# A strand-and-helix minibinder for a HupH domain

An isoleucine projects from an exposed β-strand of the target, a HupH hydrogenase expression protein C-terminal domain-containing protein from Pseudomonadota. A 68-residue minibinder approaches this side chain with both a strand and a helix. All structures and effects on binding here are computed from modelled complexes rather than measured.

Target sequence: MPSINSDDEPWRGNALPLLNEIRHALEQLLSSGETTVIDLGALPMGPQDEAELLAALGTGEVDATINAGGPSSVRETAFHGVWLVTHRNELDEIVARFVEVAFVPELLMSQPEDVADSIAALAKNLGVEQNIRK

Starting binder: GPSGERILRVPYHLELEGRPYDVEFQFRRELEPSDTEATVAERDREARVRASSLARNVARNVARLQRQ

Backbone model:
Amino acid sequence: MPSINSDDEPWRGNALPLLNEIRHALEQLLSSGETTVIDLGALPMGPQDEAELLAALGTGEVDATINAGGPSSVRETAFHGVWLVTHRNELDEIVARFVEVAFVPELLMSQPEDVADSIAALAKNLGVEQNIRK
Amino acid sequence: GPSGERILRVPYHLELEGRPYDVEFQFRRELEPSDTEATVAERDREARVRASSLARNVARNVARLQRQ
Repeated sequence: MPSINSDDEPWRGNALPLLNEIRHALEQLLSSGETTVIDLGALPMGPQDEAELLAALGTGEVDATINAGGPSSVRETAFHGVWLVTHRNELDEIVARFVEVAFVPELLMSQPEDVADSIAALAKNLGVEQNIRK
Repeated sequence: GPSGERILRVPYHLELEGRPYDVEFQFRRELEPSDTEATVAERDREARVRASSLARNVARNVARLQRQ
């Protein structure tokens, strides 16, 4: 029988403080655009606390997985702006897990290096010499 | 109406610097009574376009993390 009720603290241990930290990070994201990354492996959390946190975060619409020597994933939680990022090794063991609070998680973003490559590639396609930097 | 969650799976196979990457996007969506074959197909098409634009980003970002 679950011990959940409206006044109960169903998330024992460190799950509740983390959920409040995530709520605060969402307020910060909305007010200033600042993102937050919480390294779950760096926290004094047992597997029970982590399981309770993940259950509370739930599942959203978007899930992206990458398999290159070991699976990595980024998954939308039930809360917009809250993402779960998991990295596994070749033995399918979790080596890192993060909660990222952001409008769009970093794994999905074009990075400055990639954008720079695109500028050069587009200039070549257009026949523009790259040596005409200002 | 029909119950349920629909999962659209969009797989991509990529090769970056000679290494293979398999990226799969899953879009979870609940069908609503107003949905038709046409509305579902249009949303699936939009999801595929979005996923294709992001798949390379994801692979590159993972490749960077693995090289560090």

The binder's second strand pairs with target residues Glu61 to Asn67 through backbone hydrogen bonds. Its helix covers the isoleucine, Ile66, and reaches a second target segment running from Glu106 to Asp114. Each variant is compared with its parent, the best design up to that point.

## The paired strand and the end of the helix

Gln26Tyr alters a binder strand residue whose backbone hydrogen-bonds to that of target Asp63. The mutation is predicted to be neutral, and the parent stays. Tyrosine preserves the bond and rests against Asp63, while binder Arg28 gains a salt bridge to Asp63 and binder Asn61 a hydrogen bond to target Gln111. Added contacts do not always improve the ranking.

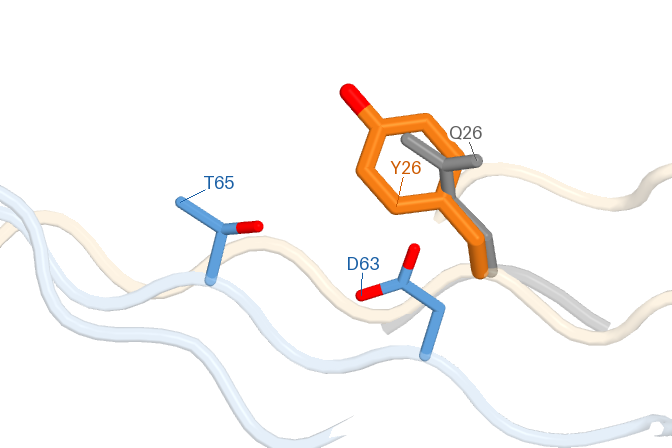
Gln26Tyr is shown with the old side chain in gray, the new one in orange, and target Asp63 and Thr65 in blue. Only one of the repeated predictions is pictured each time, with dashes for its possible hydrogen bonds; the text follows the consensus of the predictions, so the two can differ.

Near the end of the binder helix, Leu65Ile replaces a side chain that only grazes target His87 and Leu107. Computed binding is essentially unchanged, so leucine remains. Isoleucine makes equally faint contact, although binder Tyr21 now meets target Ile66. A position this peripheral probably discriminates little between the two isomers.

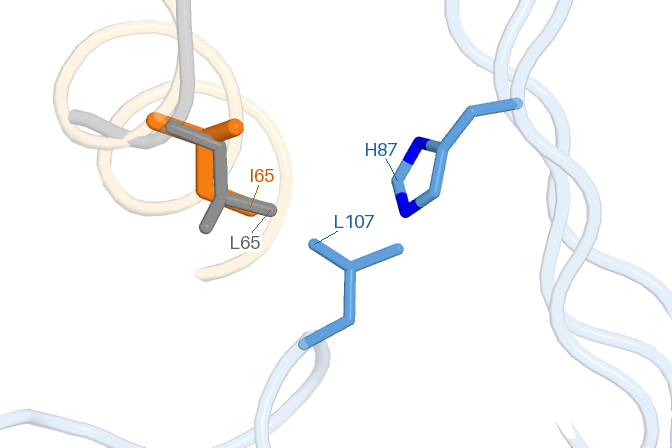
Leu65Ile is shown beside target His87 and Leu107.

Phe25Ile removes an aromatic ring that lies against target Ala64 and Leu108. This variant ranks better and becomes the parent. Ile25 touches Ala64 but no longer reaches Leu108, while binder Tyr21 settles against target Ile66 and binder Gln26 against target Asp63. A smaller, β-branched side chain suits a strand and may let the two backbones fit together more comfortably.

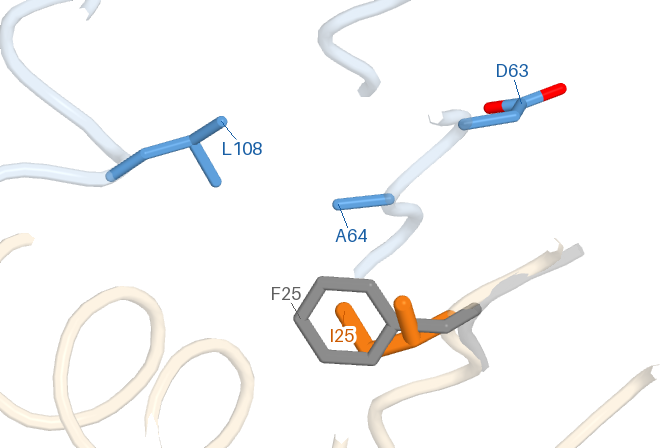
Phe25Ile appears with target Asp63, Ala64 and Leu108.

Next door, Glu24Val changes the residue whose backbone pairs with target Thr65. Predicted binding is stronger, and the mutation is carried forward. The pairing persists and binder Arg28 loses a contact with target Thr59, so the contacts offer no clear explanation. One possibility is that removing a negative charge eases repulsion from an acidic target surface.

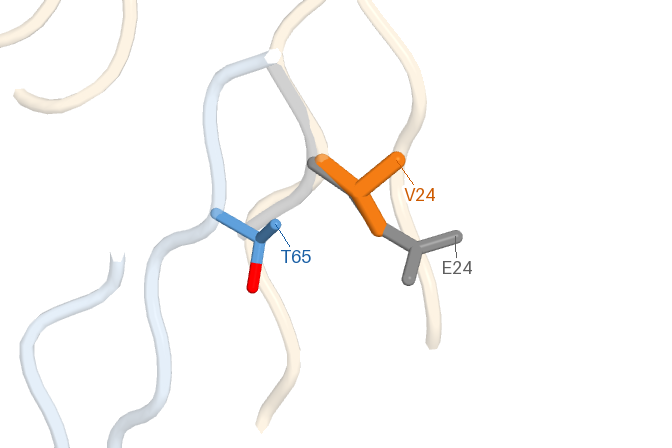
Glu24Val is drawn opposite target Thr65.

Phe27Leu shrinks a binder side chain that rests on target Glu61 and Val62. Computed binding goes down, and phenylalanine is retained. Leucine still meets Val62 but loses Glu61, which suggests that the broad ring covers this end of the target strand more fully.

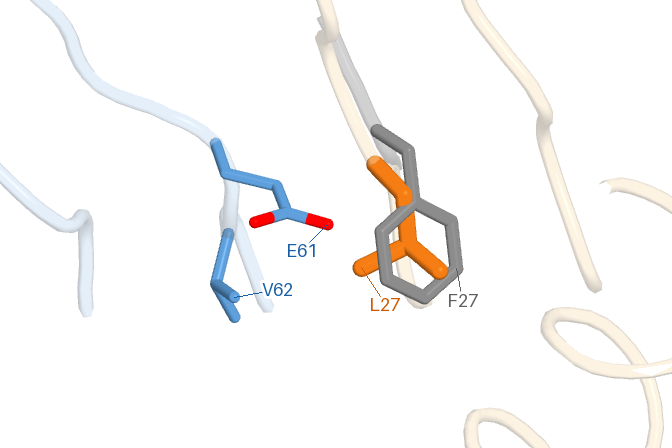
Phe27Leu is shown with target Glu61 and Val62.

## The helix face

Leu54Val shortens a binder helix residue that lightly brushes target Leu108. The variant ranks far worse and is set aside. Valine actually sits more firmly against Leu108, and binder Arg28 regains its contact with target Thr59, so lost contacts do not account for the drop. The cause may lie within the binder, since valine is less favorable in a helix and fills less space than leucine.

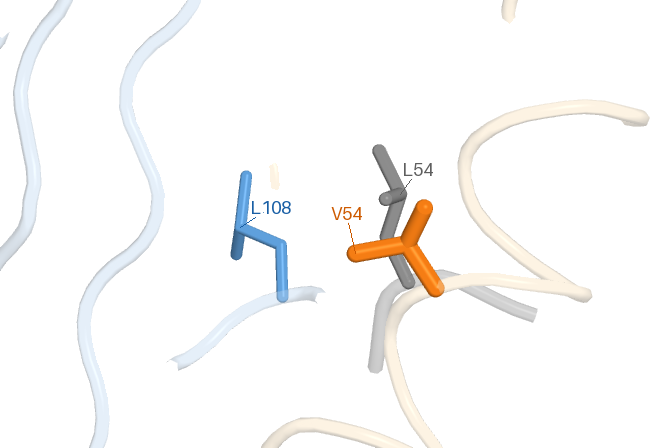
Leu54Val appears next to target Leu108.

Ala47Asn places an amide at a helix position with no consistent target contact. It is predicted to be beneficial and joins the parent. Asn47 just reaches target Glu61, while the salt bridge from binder Arg29 to that glutamate disappears. The polar groups around Glu61 may rearrange favorably, but such a faint contact leaves the reason uncertain.

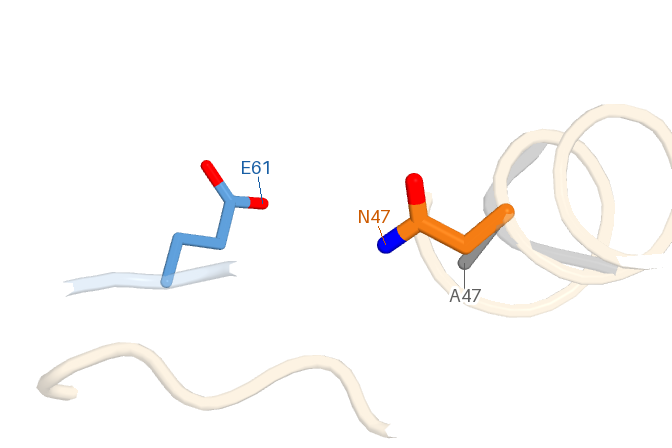
Ala47Asn is drawn with target Glu61.

Val58Met lengthens a binder side chain that sits among target Ile66, Leu107 and Leu108. Computed binding goes up, making this variant the parent. Methionine keeps Ile66 and Leu108, gives up Leu107, and extends to target Ala64 and Thr65. Binder Asn57 also ceases to pack against target Ser110. The flexible, nonpolar chain probably fills the space between the two target segments better, and it suits a helix more than valine does.

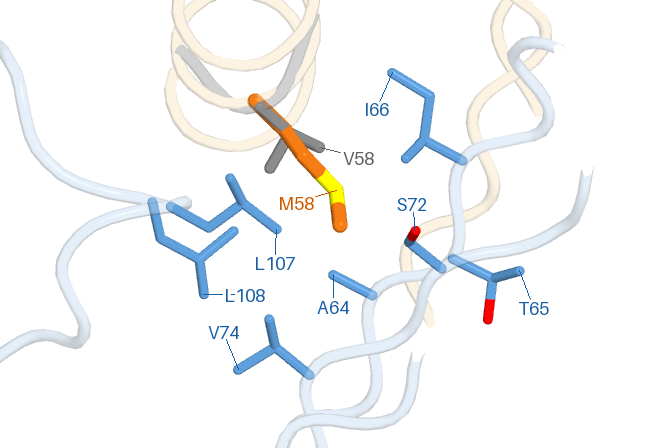
Val58Met is shown among target Ala64, Thr65, Ile66, Leu107 and Leu108.

## The strand surface and the interface rim

Val24Arg introduces a positive charge where the binder's valine makes only a backbone pairing with target Thr65. The variant ranks about the same, and valine stays. Arginine maintains the pairing and adds no salt bridge, so its charge appears to go unused.

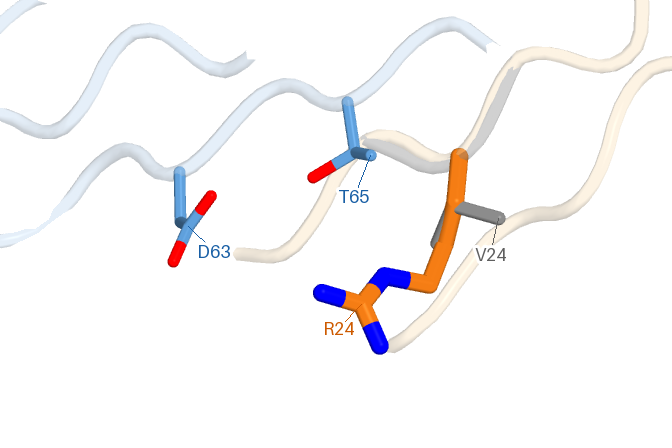
Val24Arg appears with target Asp63 and Thr65.

Val24Tyr puts an aromatic ring on the same backbone partner of target Thr65. Predicted binding again holds level, leaving the parent unchanged. Tyrosine also interacts only through its backbone. Because three very different side chains fare alike, the earlier gain more plausibly comes from losing glutamate than from any special property of valine.

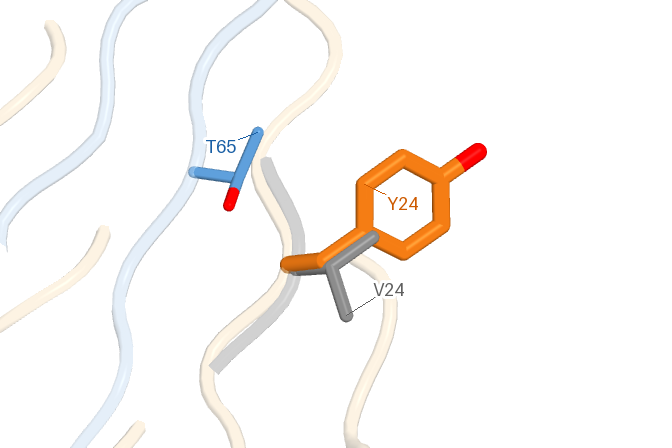
Val24Tyr is drawn across from target Thr65.

Arg43Asn removes a charge from a binder helix position that has no lasting contact with the target. Its predicted effect is neutral, and it is not kept. Asn43 is similarly unengaged, and a new contact between binder Arg28 and target Glu61 brings no evident advantage.

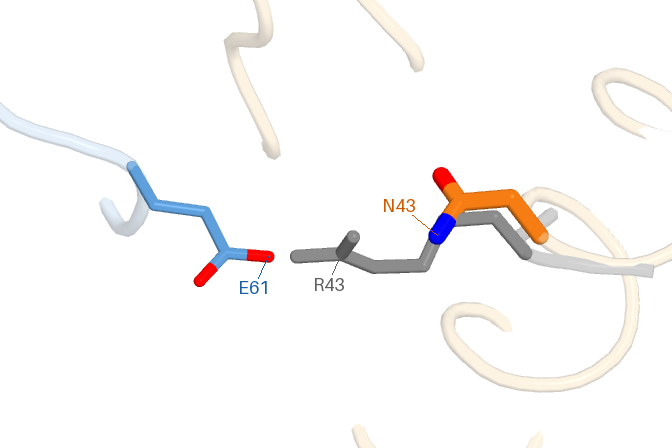
Arg43Asn is shown with target Glu61.

At the other end of the helix, Gln66Leu replaces a binder amide that hydrogen-bonds to the backbone of target Ala68. Computed binding hardly moves, and the parent keeps glutamine. Leucine cannot form that bond and only skims Ala68. The bond is probably worth little at the rim, where water can replace it.

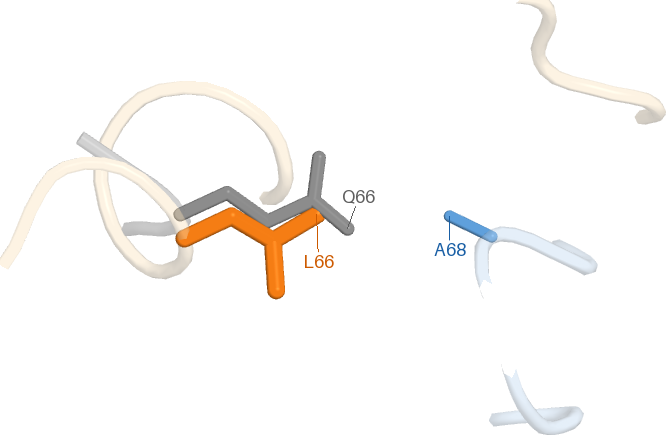
Gln66Leu appears beside target Ala68.

Arg43Leu exchanges the unengaged binder arginine for a nonpolar residue. This variant ranks alongside the parent and does not replace it. Leucine finds no regular partner either, although binder Arg28 gains a hydrogen bond to the backbone of target Thr59. Position 43 seems to lie outside the working interface.

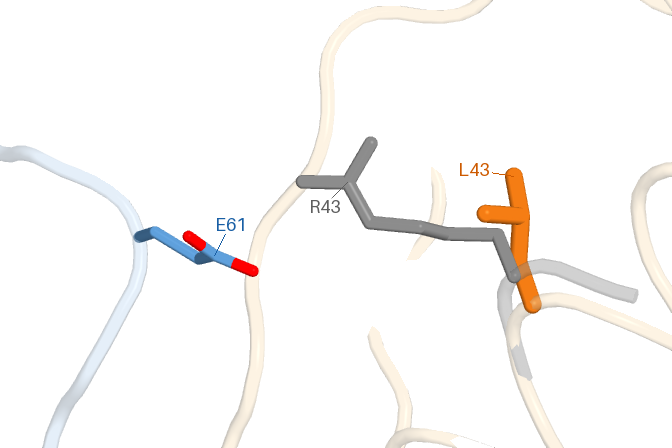
Arg43Leu is drawn with target Glu61.

## The helix against the target's leucine pair

Met58Leu substitutes a branched side chain for the binder methionine that contacts target Ala64, Thr65, Ile66 and Leu108. The mutation is predicted to be neutral, so methionine remains. Leucine trades Thr65 for target Leu107 and keeps the others. Binder Asn57 recovers its packing with target Ser110, while binder Asn61 loses its packing with target Gln111. Both leucine and methionine favor helices and reach Ala64, which may be what separates them from valine.

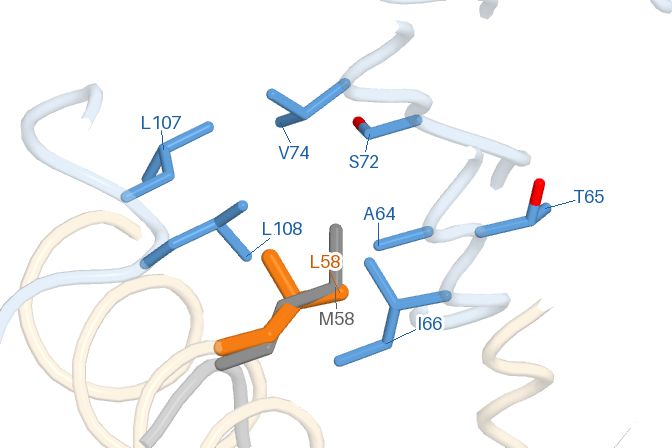
Met58Leu is shown amid target Ala64, Thr65, Ile66, Leu107 and Leu108.

Met58Gln puts a polar side chain of similar length in place of the methionine spanning the target strand and Leu108. Predicted binding is weaker, and the variant is dropped. Glutamine loses target Thr65, still touches Ala64, Ile66 and Leu108, and hydrogen-bonds to the Ala64 backbone. Binder Asn61 also gains a bond to target Gln111. These bonds probably fail to repay the cost of stripping water from an amide in nonpolar surroundings.

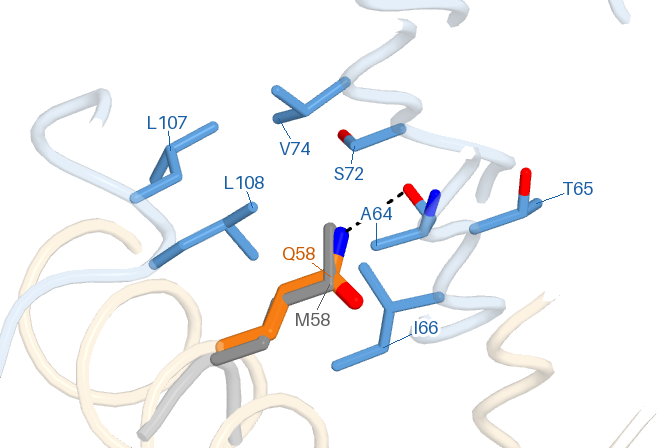
Met58Gln appears with target Ala64, Thr65, Ile66, Leu107 and Leu108.

Leu54Gln alters a binder leucine that, in the present parent, lies against target Leu108. It is predicted to weaken binding, so leucine stays. Glutamine keeps the contact. Elsewhere, binder Gln66 packs against target Ala68 and binder Arg64 loses its packing with target Gln111. Since glutamine suits helices, this result and the valine variant together suggest that position 54 needs both leucine's shape and its nonpolar character.

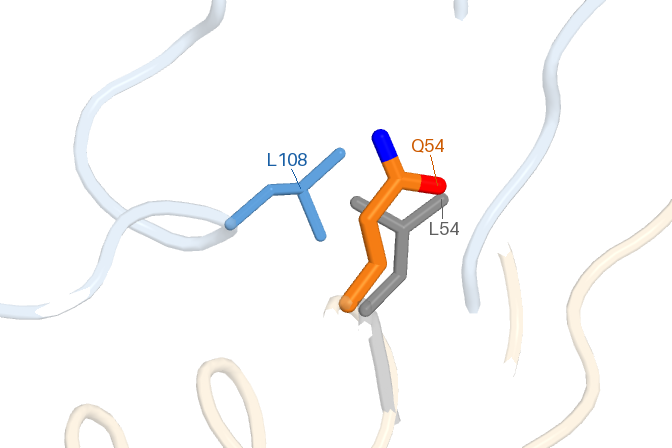
Leu54Gln is drawn against target Leu108.

Asn61Phe replaces a binder amide that hydrogen-bonds to the backbone of target Glu106, Leu107 and Met109 and rests against Leu107 and Gln111. Computed binding falls sharply, and the parent stands. The ring touches Glu106 and Leu107 but makes none of those bonds. The likely penalty is that polar backbone groups lose their partner while having to accommodate a much bulkier neighbor.

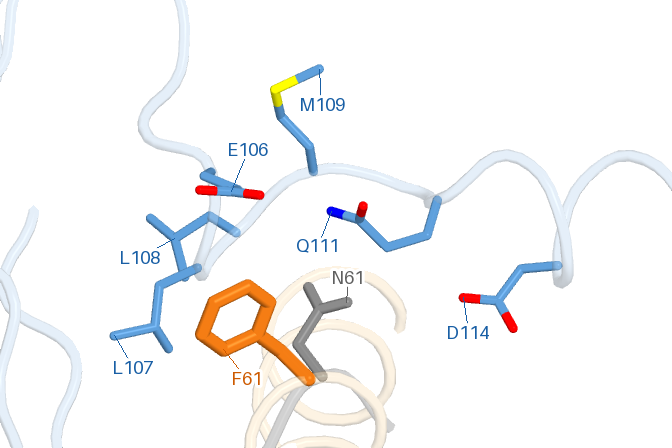
Asn61Phe is shown with target Glu106, Leu107, Leu108, Met109, Gln111 and Asp114.

## The strand beside target Ile66

Tyr21Phe removes the hydroxyl from a binder ring that lies on target Ile66 and Ala68. There is no appreciable change in predicted binding, and tyrosine is retained. Phenylalanine makes the same contacts, implying that the ring supplies the useful surface.

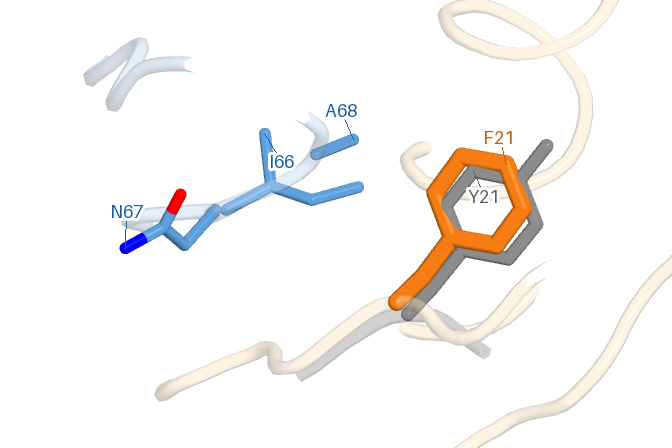
Tyr21Phe appears alongside target Ile66, Asn67 and Ala68.

Val23His swaps a compact binder side chain in contact with target Ile66 for an imidazole ring. The mutation is predicted to be strongly deleterious and is not adopted. Histidine still touches Ile66, and binder Asn57 and Met58 gain contacts with target Ser110 and Ser73, respectively. The contacts alone do not explain the loss, but a larger, polar ring may fit poorly in the nonpolar cluster around Ile66.

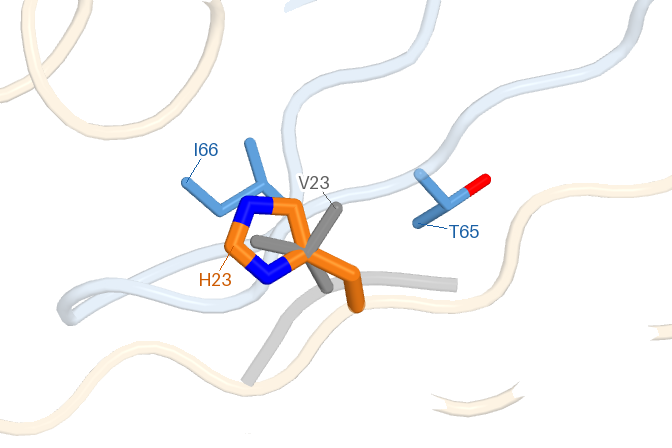
Val23His is drawn with target Thr65 and Ile66.

## The whole interface

The best design carries Glu24Val + Phe25Ile + Ala47Asn + Val58Met. It ranks far better than the starting binder, and its interface is predicted with confidence.

Final binder: GPSGERILRVPYHLELEGRPYDVVIQFRRELEPSDTEATVAERDRENRVRASSLARNMARNVARLQRQ

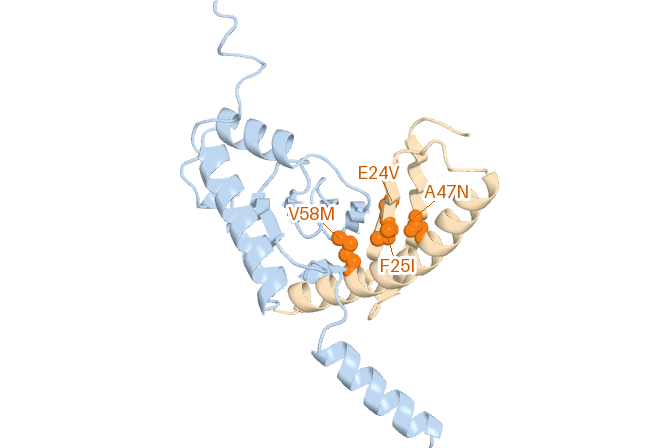
The final complex shows the target in pale blue and the binder in pale orange, with side chains that differ from the start as orange spheres.

The predictions favor a binder strand whose backbone pairs with target Glu61, Asp63, Thr65 and Asn67 through positions 28, 26, 24 and 22. The intervening binder side chains supply the packing: an aromatic ring at 21, a compact nonpolar valine at 23, isoleucine over phenylalanine at 25, and phenylalanine over leucine at 27. Position 24 accepts varied side chains, with glutamate the least favored of those tried.

On the binder helix, they favor leucine at 54 against target Leu108, methionine or leucine at 58 between target Ala64, Ile66 and Leu108, and asparagine at 61 to hydrogen-bond to the target backbone. Asparagine is preferred to alanine at 47, while positions 43, 65 and 66 tolerate the mutations tried. In the final model, binder Arg50 forms a salt bridge with target Glu61, and binder Arg60, Arg64 and Arg67 meet the acidic patch of target Glu113, Asp114 and Asp117, although no variant tests these arginines directly.

The changes to avoid, according to the predictions, are polar side chains at binder positions 23, 54 and 58, a short β-branched residue at 54, and a bulky nonpolar ring in place of the amide at 61.